The starting design is a 69-residue minibinder against a plasmid stabilization protein from Bacillota.

Target sequence: MVMQNVNLAYKLIYRKEAVKFLAKQEKEVQERIAIALKGLLYIPPQGDIKKMRGHQGLYRLRVGTYRILFRIDHHEQMIYIEAIGNRGDVY

Starting design: NPEDLLTEAEIAAFKKFFDILQRVLVDMLRELLREAGGDTAARRFIKAFIRSVRAEVRQDKRDVSNYNQ

Predicted structure:
């Protein structure tokens, strides 16, 4: 099927810290982050992704100077956006 | 905790983020729709997903409107 490269069953869920960060950003930054988050819905996930050492199941997606921390719940098919910030502001 | 609350301006800005996200996702789905060509089943499936994305964004915007509650 045409859609086998995009996993539309997964839902993005935003934690309070991510909401607060995005709410303070200009449109251009919000757009860059939205495009990067779209990449997480691909099979395999697209982007500069690294597993966070010492944090079980936590990943980091790099977007220029920004870092997006996320977890994936494969059972519930949810991607939790745990935090977003500038380099050095996010674990 | 008052520090955890969003101002009305911040709520409005975050709703704009969901509008941007919807556009990004729908553009991706429209590309897939174009690639499906005459495959009627694939096209119907993709159109249903576009509707689902729009419905999810409406719900997310409602949830943000109630963020401080």
């Amino acid at each position: 099927m045409v859609m086998q490269n995009v996993n539309l069953a997964y839902k993005l869920i935003y934690r309070k810290e991510a909401v607060k960060f995005l709410a303070k950003q200009e449109k251009e930054v919000q757009e860059r982050i939205a495009i990067a988050l779209k990449g997480l819905l691909y099979i395999p996930p697209q982007g500069d992704i690294k597993k966070m050492r010492g944090h079980q199941g936590l990943y980091r997606l790099r977007v220029g100077t920004y870092r997006i921390l996320f977890r994936i719940d494969h059972h519930e098919q949810m991607i939790y956006i745990e935090a977003i910030g500038n380099r050095g502001d996010v674990y | 905790n008052p520090e955890d609350l969003l101002t009305e301006a911040e709520i409005a800005a975050f709703k704009k983020f969901f509008d941007i996200l919807q556009r990004v996702l729908v553009d991706m789905l429209r590309e897939l729709l174009r690639e499906a060509g005459g495959d009627t089943a694939a096209r119907r499936f993709i159109k249903a997903f576009i509707r689902s994305v729009r419905a999810e964004v409406r719900q997310d915007k409602r949830d943000v409107s109630n963020y401080n509650q």

The binder's first helix lies across the target's helices, with F14 and F17 against target Y14 and L22, and V24 and M28 near target K38. Its second helix meets target M3, L8 and K11, and its terminal loops reach target K16 and K20. All structures and outcomes here are computed predictions, and real binding may differ. Each mutant is built on and compared with the current lead, initially the starting design. Residues belong to the binder unless marked as the target's.

## Mutant 1

L6F+Y67F ranks worse than the starting design. L6 rests on target K20, and the larger phenylalanine also reaches target K16 and V19. In the opposite terminal loop, residue 67 loses its hydroxyl and shifts from target K16 to V19. These contacts do not explain the decline.

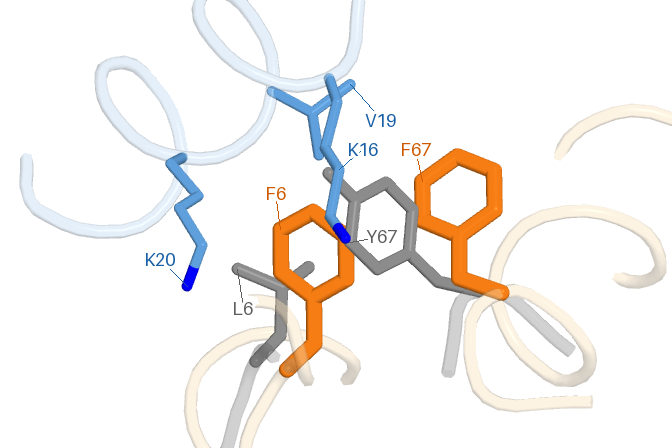
L6F+Y67F near target K16, V19 and K20, with old side chains gray, new ones orange and target residues blue. The close-ups each come from a single predicted structure, whose polar contacts are dashed; a bond that most other predictions lack is treated as absent in the text.

## Mutant 2

M28V+Y67T ranks far worse. M28 extends from the first helix to target V6, K38 and Y42, while Y67 lies against target K16. Both replacements are shorter and may fail to reach these partners, but the mutant cannot be placed reliably on the target.

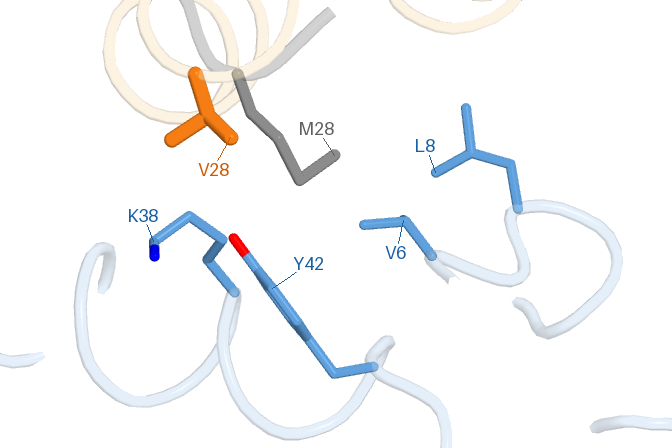
M28V beside target V6, L8, K38 and Y42.

## Mutant 3

With I20H+R23K, the ranking is far worse. In the first helix, I20 contacts target K27, Q30 and E31, and R23 forms a salt bridge with that glutamate. Histidine is more polar than isoleucine, and lysine keeps the charge with less reach. Either could matter, as the new binding arrangement is uncertain.

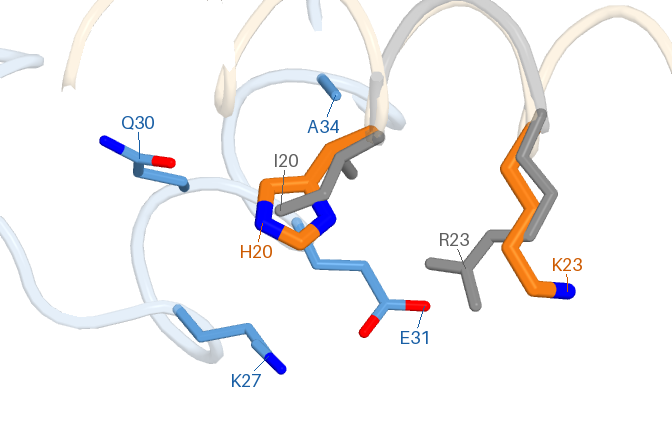
I20H+R23K with target K27, Q30, E31 and A34.

## Mutant 4

F17V+R23W comes out far worse, and no dependable complex is predicted. Valine removes the ring that sits among target Y14, L22, Q30 and A34, while tryptophan removes the charge paired with target E31. The two effects cannot be separated.

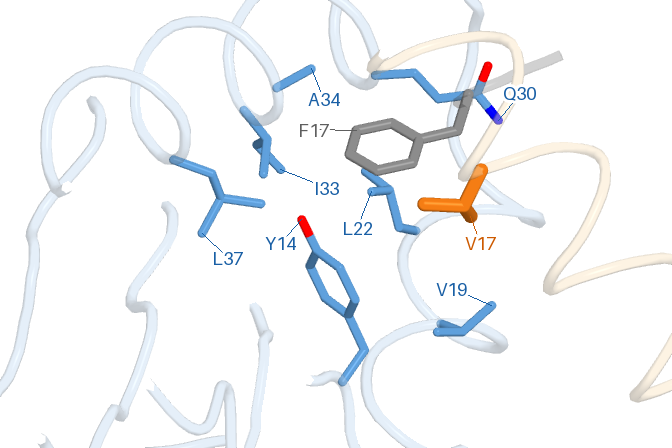
F17V among target residues including Y14, L22, Q30 and A34.

## Mutant 5

L6E+E10D ranks far worse. L6 originally lies against target K20, and E10, early in the first helix, against target A23. The mutant's position is unresolved, but exchanging leucine for a charged group and shortening residue 10 plausibly weakens this packing.

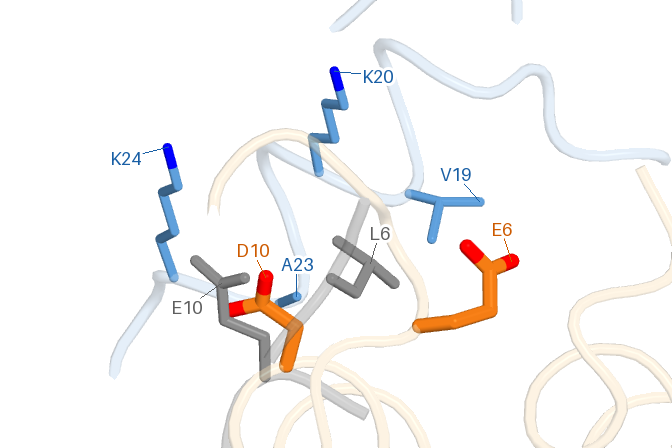
L6E+E10D laid onto the earlier design's pose, near target V19, K20, A23 and K24.

## Mutant 6

The single swap F14Y ranks far worse. F14 nestles against target Y14, V19 and L22, whereas the tyrosine version has no well-defined placement. The only addition is a hydroxyl, which suggests that this largely nonpolar site lacks the room or a hydrogen-bond partner for it.

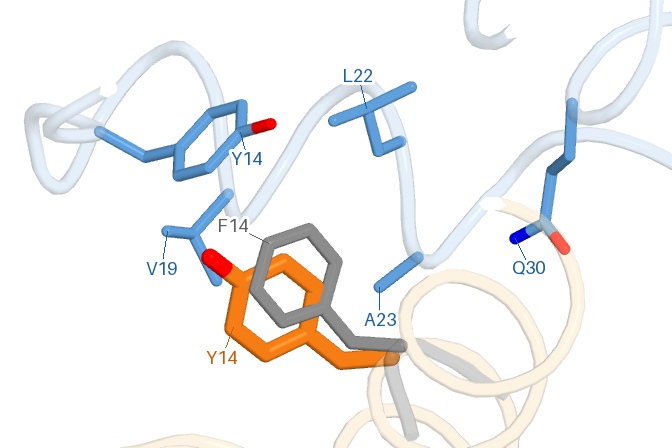
Binder F14Y beside target Y14, V19 and L22.

## Mutant 7

A13V leaves the ranking about the same and is not kept. Both side chains touch target A23 from the first helix. The backbone hydrogen bond to target Q30 disappears, while L32 gains contact with target M3. The position appears to accept a little more bulk without benefit.

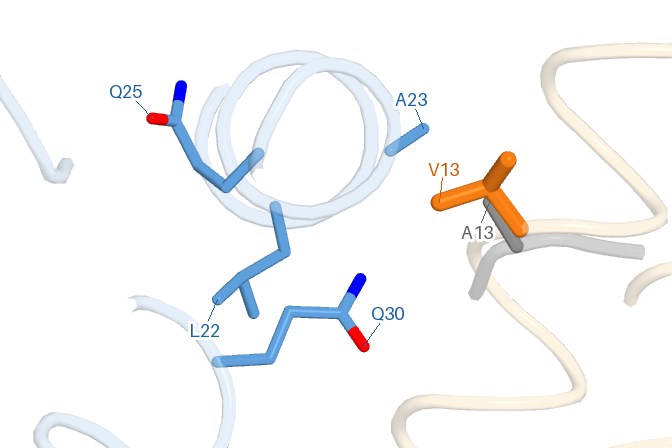
A13V near target L22, A23, Q25 and Q30.

## Mutant 8

For F17A+L32F, the result is far worse, with no trustworthy docking. Alanine strips away the ring facing target Y14, L22, Q30 and A34. Further along the helix, phenylalanine enlarges a residue that only grazes target V2 and V6. Loss of the F17 ring is a plausible cause, as in mutant 4, though neither mutant isolates it.

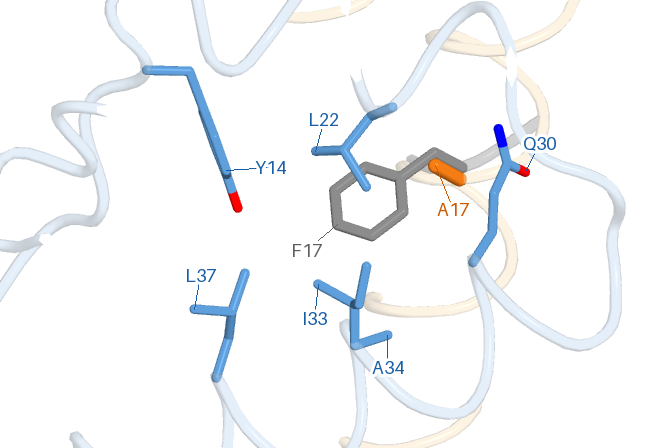
F17A laid onto the earlier design's pose, among target Y14, L22, Q30 and A34.

## Mutant 9

L21I+F45A ranks far better and becomes the current lead. Residue 21 stays against target A34, now with its branch closer to the backbone. In the second helix, F45 leans on target M3, while A45 merely brushes target L8. Isoleucine may fit more snugly, or removing the ring may let the helices settle, but the contacts do not account for so large a gain or assign it to one swap.

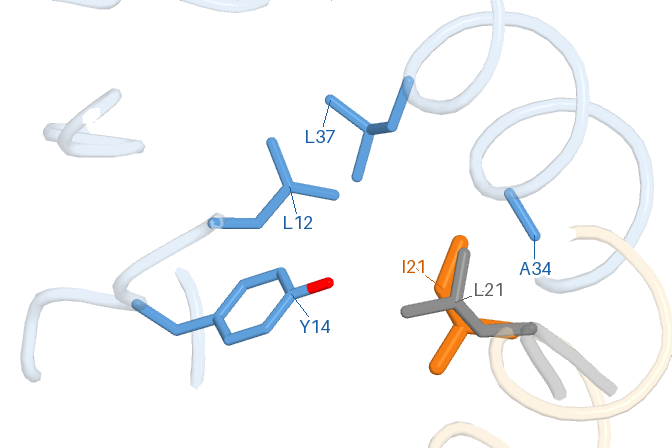
L21I with target L12, Y14, A34 and L37.

## Mutant 10

Against the new lead, I20W+A45V ranks far worse. I20 lies along target Q30 and E31, and A45 is just within reach of target L8. Both swaps add bulk, so crowding is possible, although the predicted complex is too uncertain to show it.

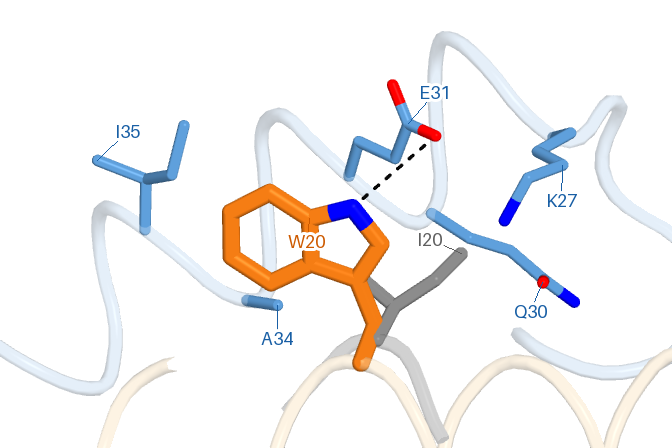
I20W near target K27, Q30, E31, A34 and I35.

## Mutant 11

L29V ranks about level with the current lead, which is retained. Shortening this first-helix side chain removes a marginal touch on target L8 and leaves no consistent contact. L29 therefore seems to contribute little to the interface.

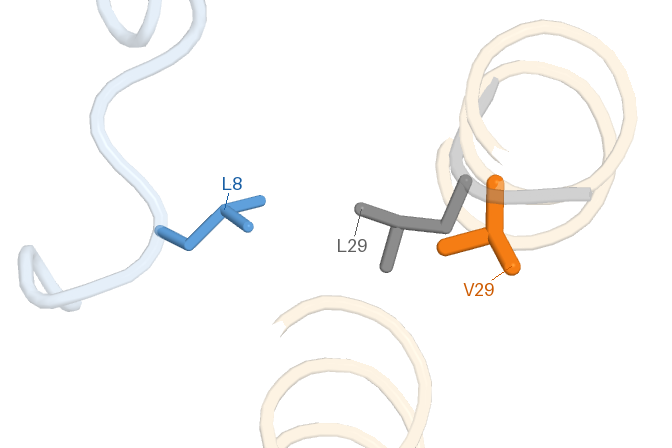
L29V and target L8.

## Mutant 12

On its own, E10W makes the ranking far worse. In the current lead, E10 rests on target A23 and forms a salt bridge with target K24. Tryptophan cannot pair with that charge and is much bulkier, either of which could explain why the mutant finds no reliable position.

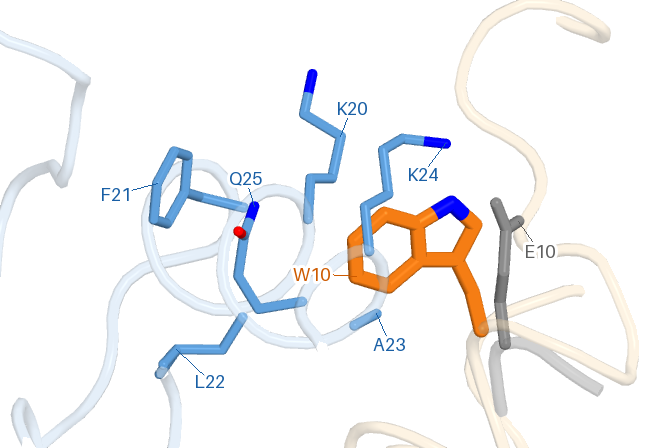
E10W laid onto the earlier design's pose, near target K20, A23 and K24.

## Mutant 13

L25Q+F49Q ranks far worse. Residue 25 gives up its packing against target K38 and only skims target L41, and V24 loses target A34. In the second helix, Q49 keeps the contact with target L8 and adds a hydrogen bond to its backbone. That bond apparently cannot compensate for making two hydrophobic side chains polar.

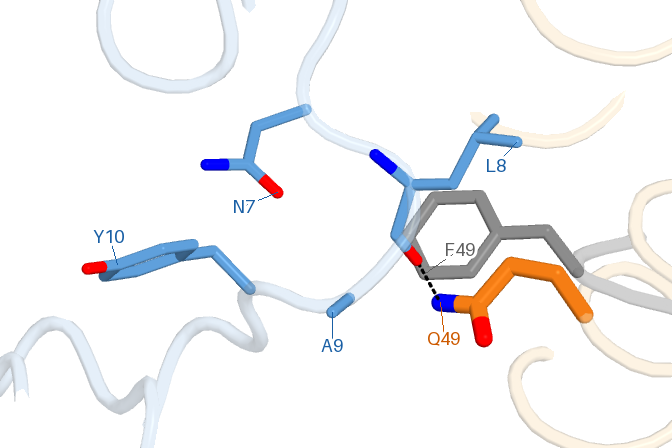
F49Q beside target N7, L8, A9 and Y10.

## Mutant 14

V24M+E35V fares far worse than the current lead. V24 fits against target A34, I35 and K38, and the longer methionine trades target K38 for E31. Residue 35 moves from target M1 to V2, L32 picks up target M3, and I20 loses target Q30. The pattern suggests a shift in how the first helix sits, which either swap could cause.

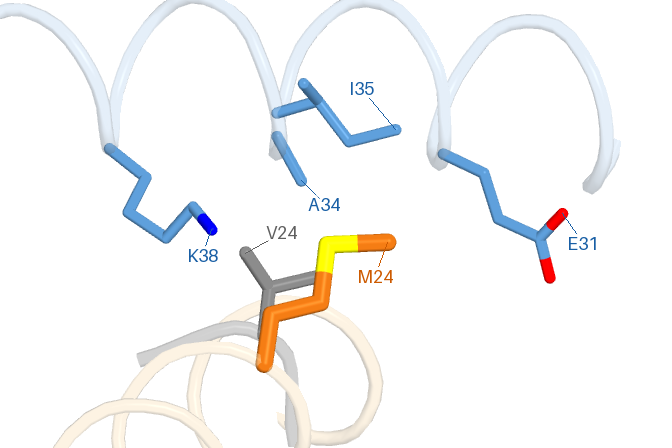
V24M with target E31, A34, I35 and K38.

## Mutant 15

K16Q+E56T ranks better, and both swaps are carried forward. Binder K16 hardly reaches target Q30, whereas Q16 hydrogen-bonds to it and lies against target K27. A neutral amide may suit the neighborhood of that lysine better than another positive charge. In the second helix, T56 preserves the contact with target K11, and F49 gains target L41. The gain cannot be assigned to either swap alone.

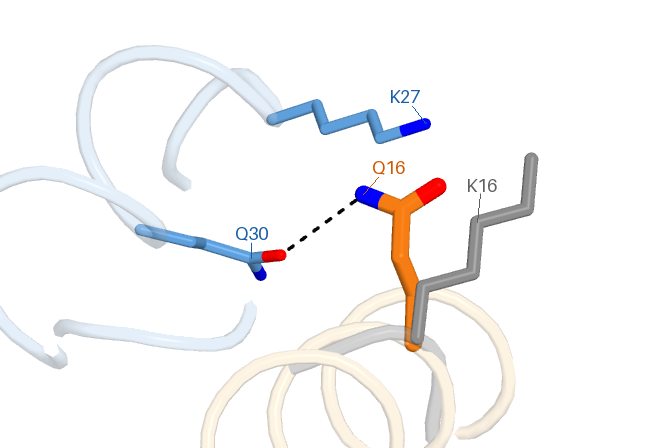
Binder K16Q beside target K27 and Q30.

## Mutant 16

The pair L6E+F49I ranks far worse. Despite its opposite charge, E6 does not hold target K20 as leucine does, and the D4 salt bridge to that lysine also disappears. F49 spans target L8, A9 and L41, but I49 retains only target L8, and T56 loses target K11. Both the loop and the second helix appear to loosen.

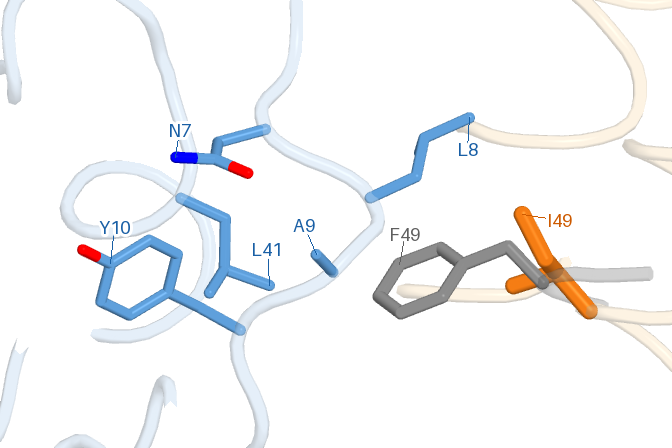
F49I near target L8, A9 and L41.

## Mutant 17

F18L ranks better and joins the current lead. F18 presses against target Y14 from the first helix, while the smaller leucine scarcely meets it. Elsewhere, L32 gains target Q4 and E35 loses target M3. Less bulk may let the helix seat more comfortably, though the contacts give no clear reason.

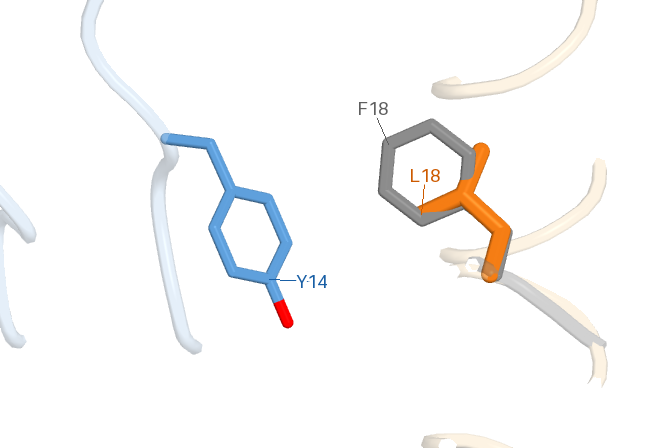
F18L next to target Y14.

## Mutant 18

F17I+T56E ranks far worse, and its placement is unreliable. F17 contacts target Y14, L22, Q30 and A34, with a backbone hydrogen bond to target Q30. T56 touches target K11, as glutamate does in earlier leads. Suspicion thus falls mainly on isoleucine, which is hydrophobic but lacks the broad ring, although that swap is not tested alone.

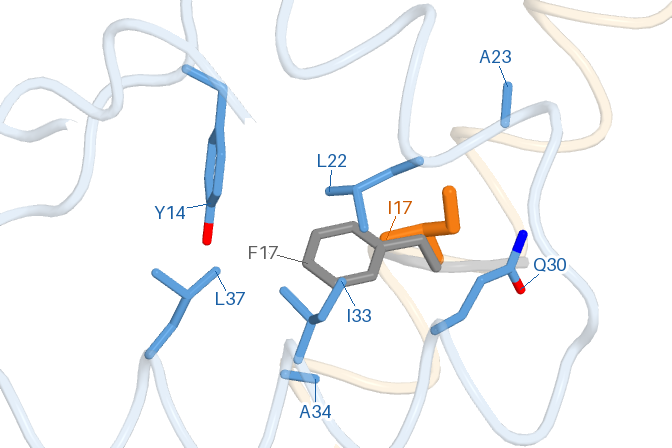
F17I among target residues including Y14, L22, Q30 and A34.

## The final design and the target's preferences

The best design is mutant 17, which carries K16Q+F18L+L21I+F45A+E56T and ranks far better than the start, with a confidently predicted interface.

Final sequence: NPEDLLTEAEIAAFKQFLDIIQRVLVDMLRELLREAGGDTAARRAIKAFIRSVRATVRQDKRDVSNYNQ

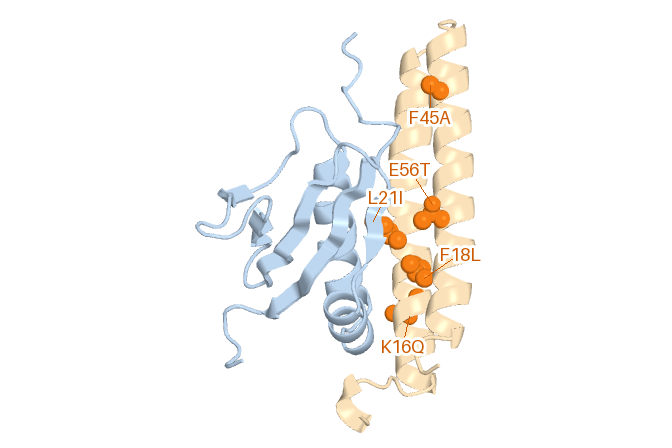
The final complex, with the target pale blue, the binder pale orange and side chains that differ from the start as orange spheres.

The predictions favor a hydrophobic stripe along the first helix. Phenylalanines at 14 and 17 cover target Y14 and L22, I21 meets target L12 and A34, and V24, L25 and M28 gather around target K38. On the second helix, F49 spans target L8, A9 and L41. Smaller side chains are favored at two positions: leucine at 18 and, in combination with I21, alanine at 45.

At the edges, the predictions favor matched polar partners: D4 with target K20, E10 with target K24, and Q16, introduced together with T56, with target Q30. Leucine remains the preferred residue at 6, beside target K20.

The clearest things to avoid are a hydroxyl on the ring at 14 and tryptophan at 10. Paired swaps also argue, less directly, against removing the rings at 17 and 49, placing polar residues at 6 and 25, enlarging 20 or 24, and shortening 28.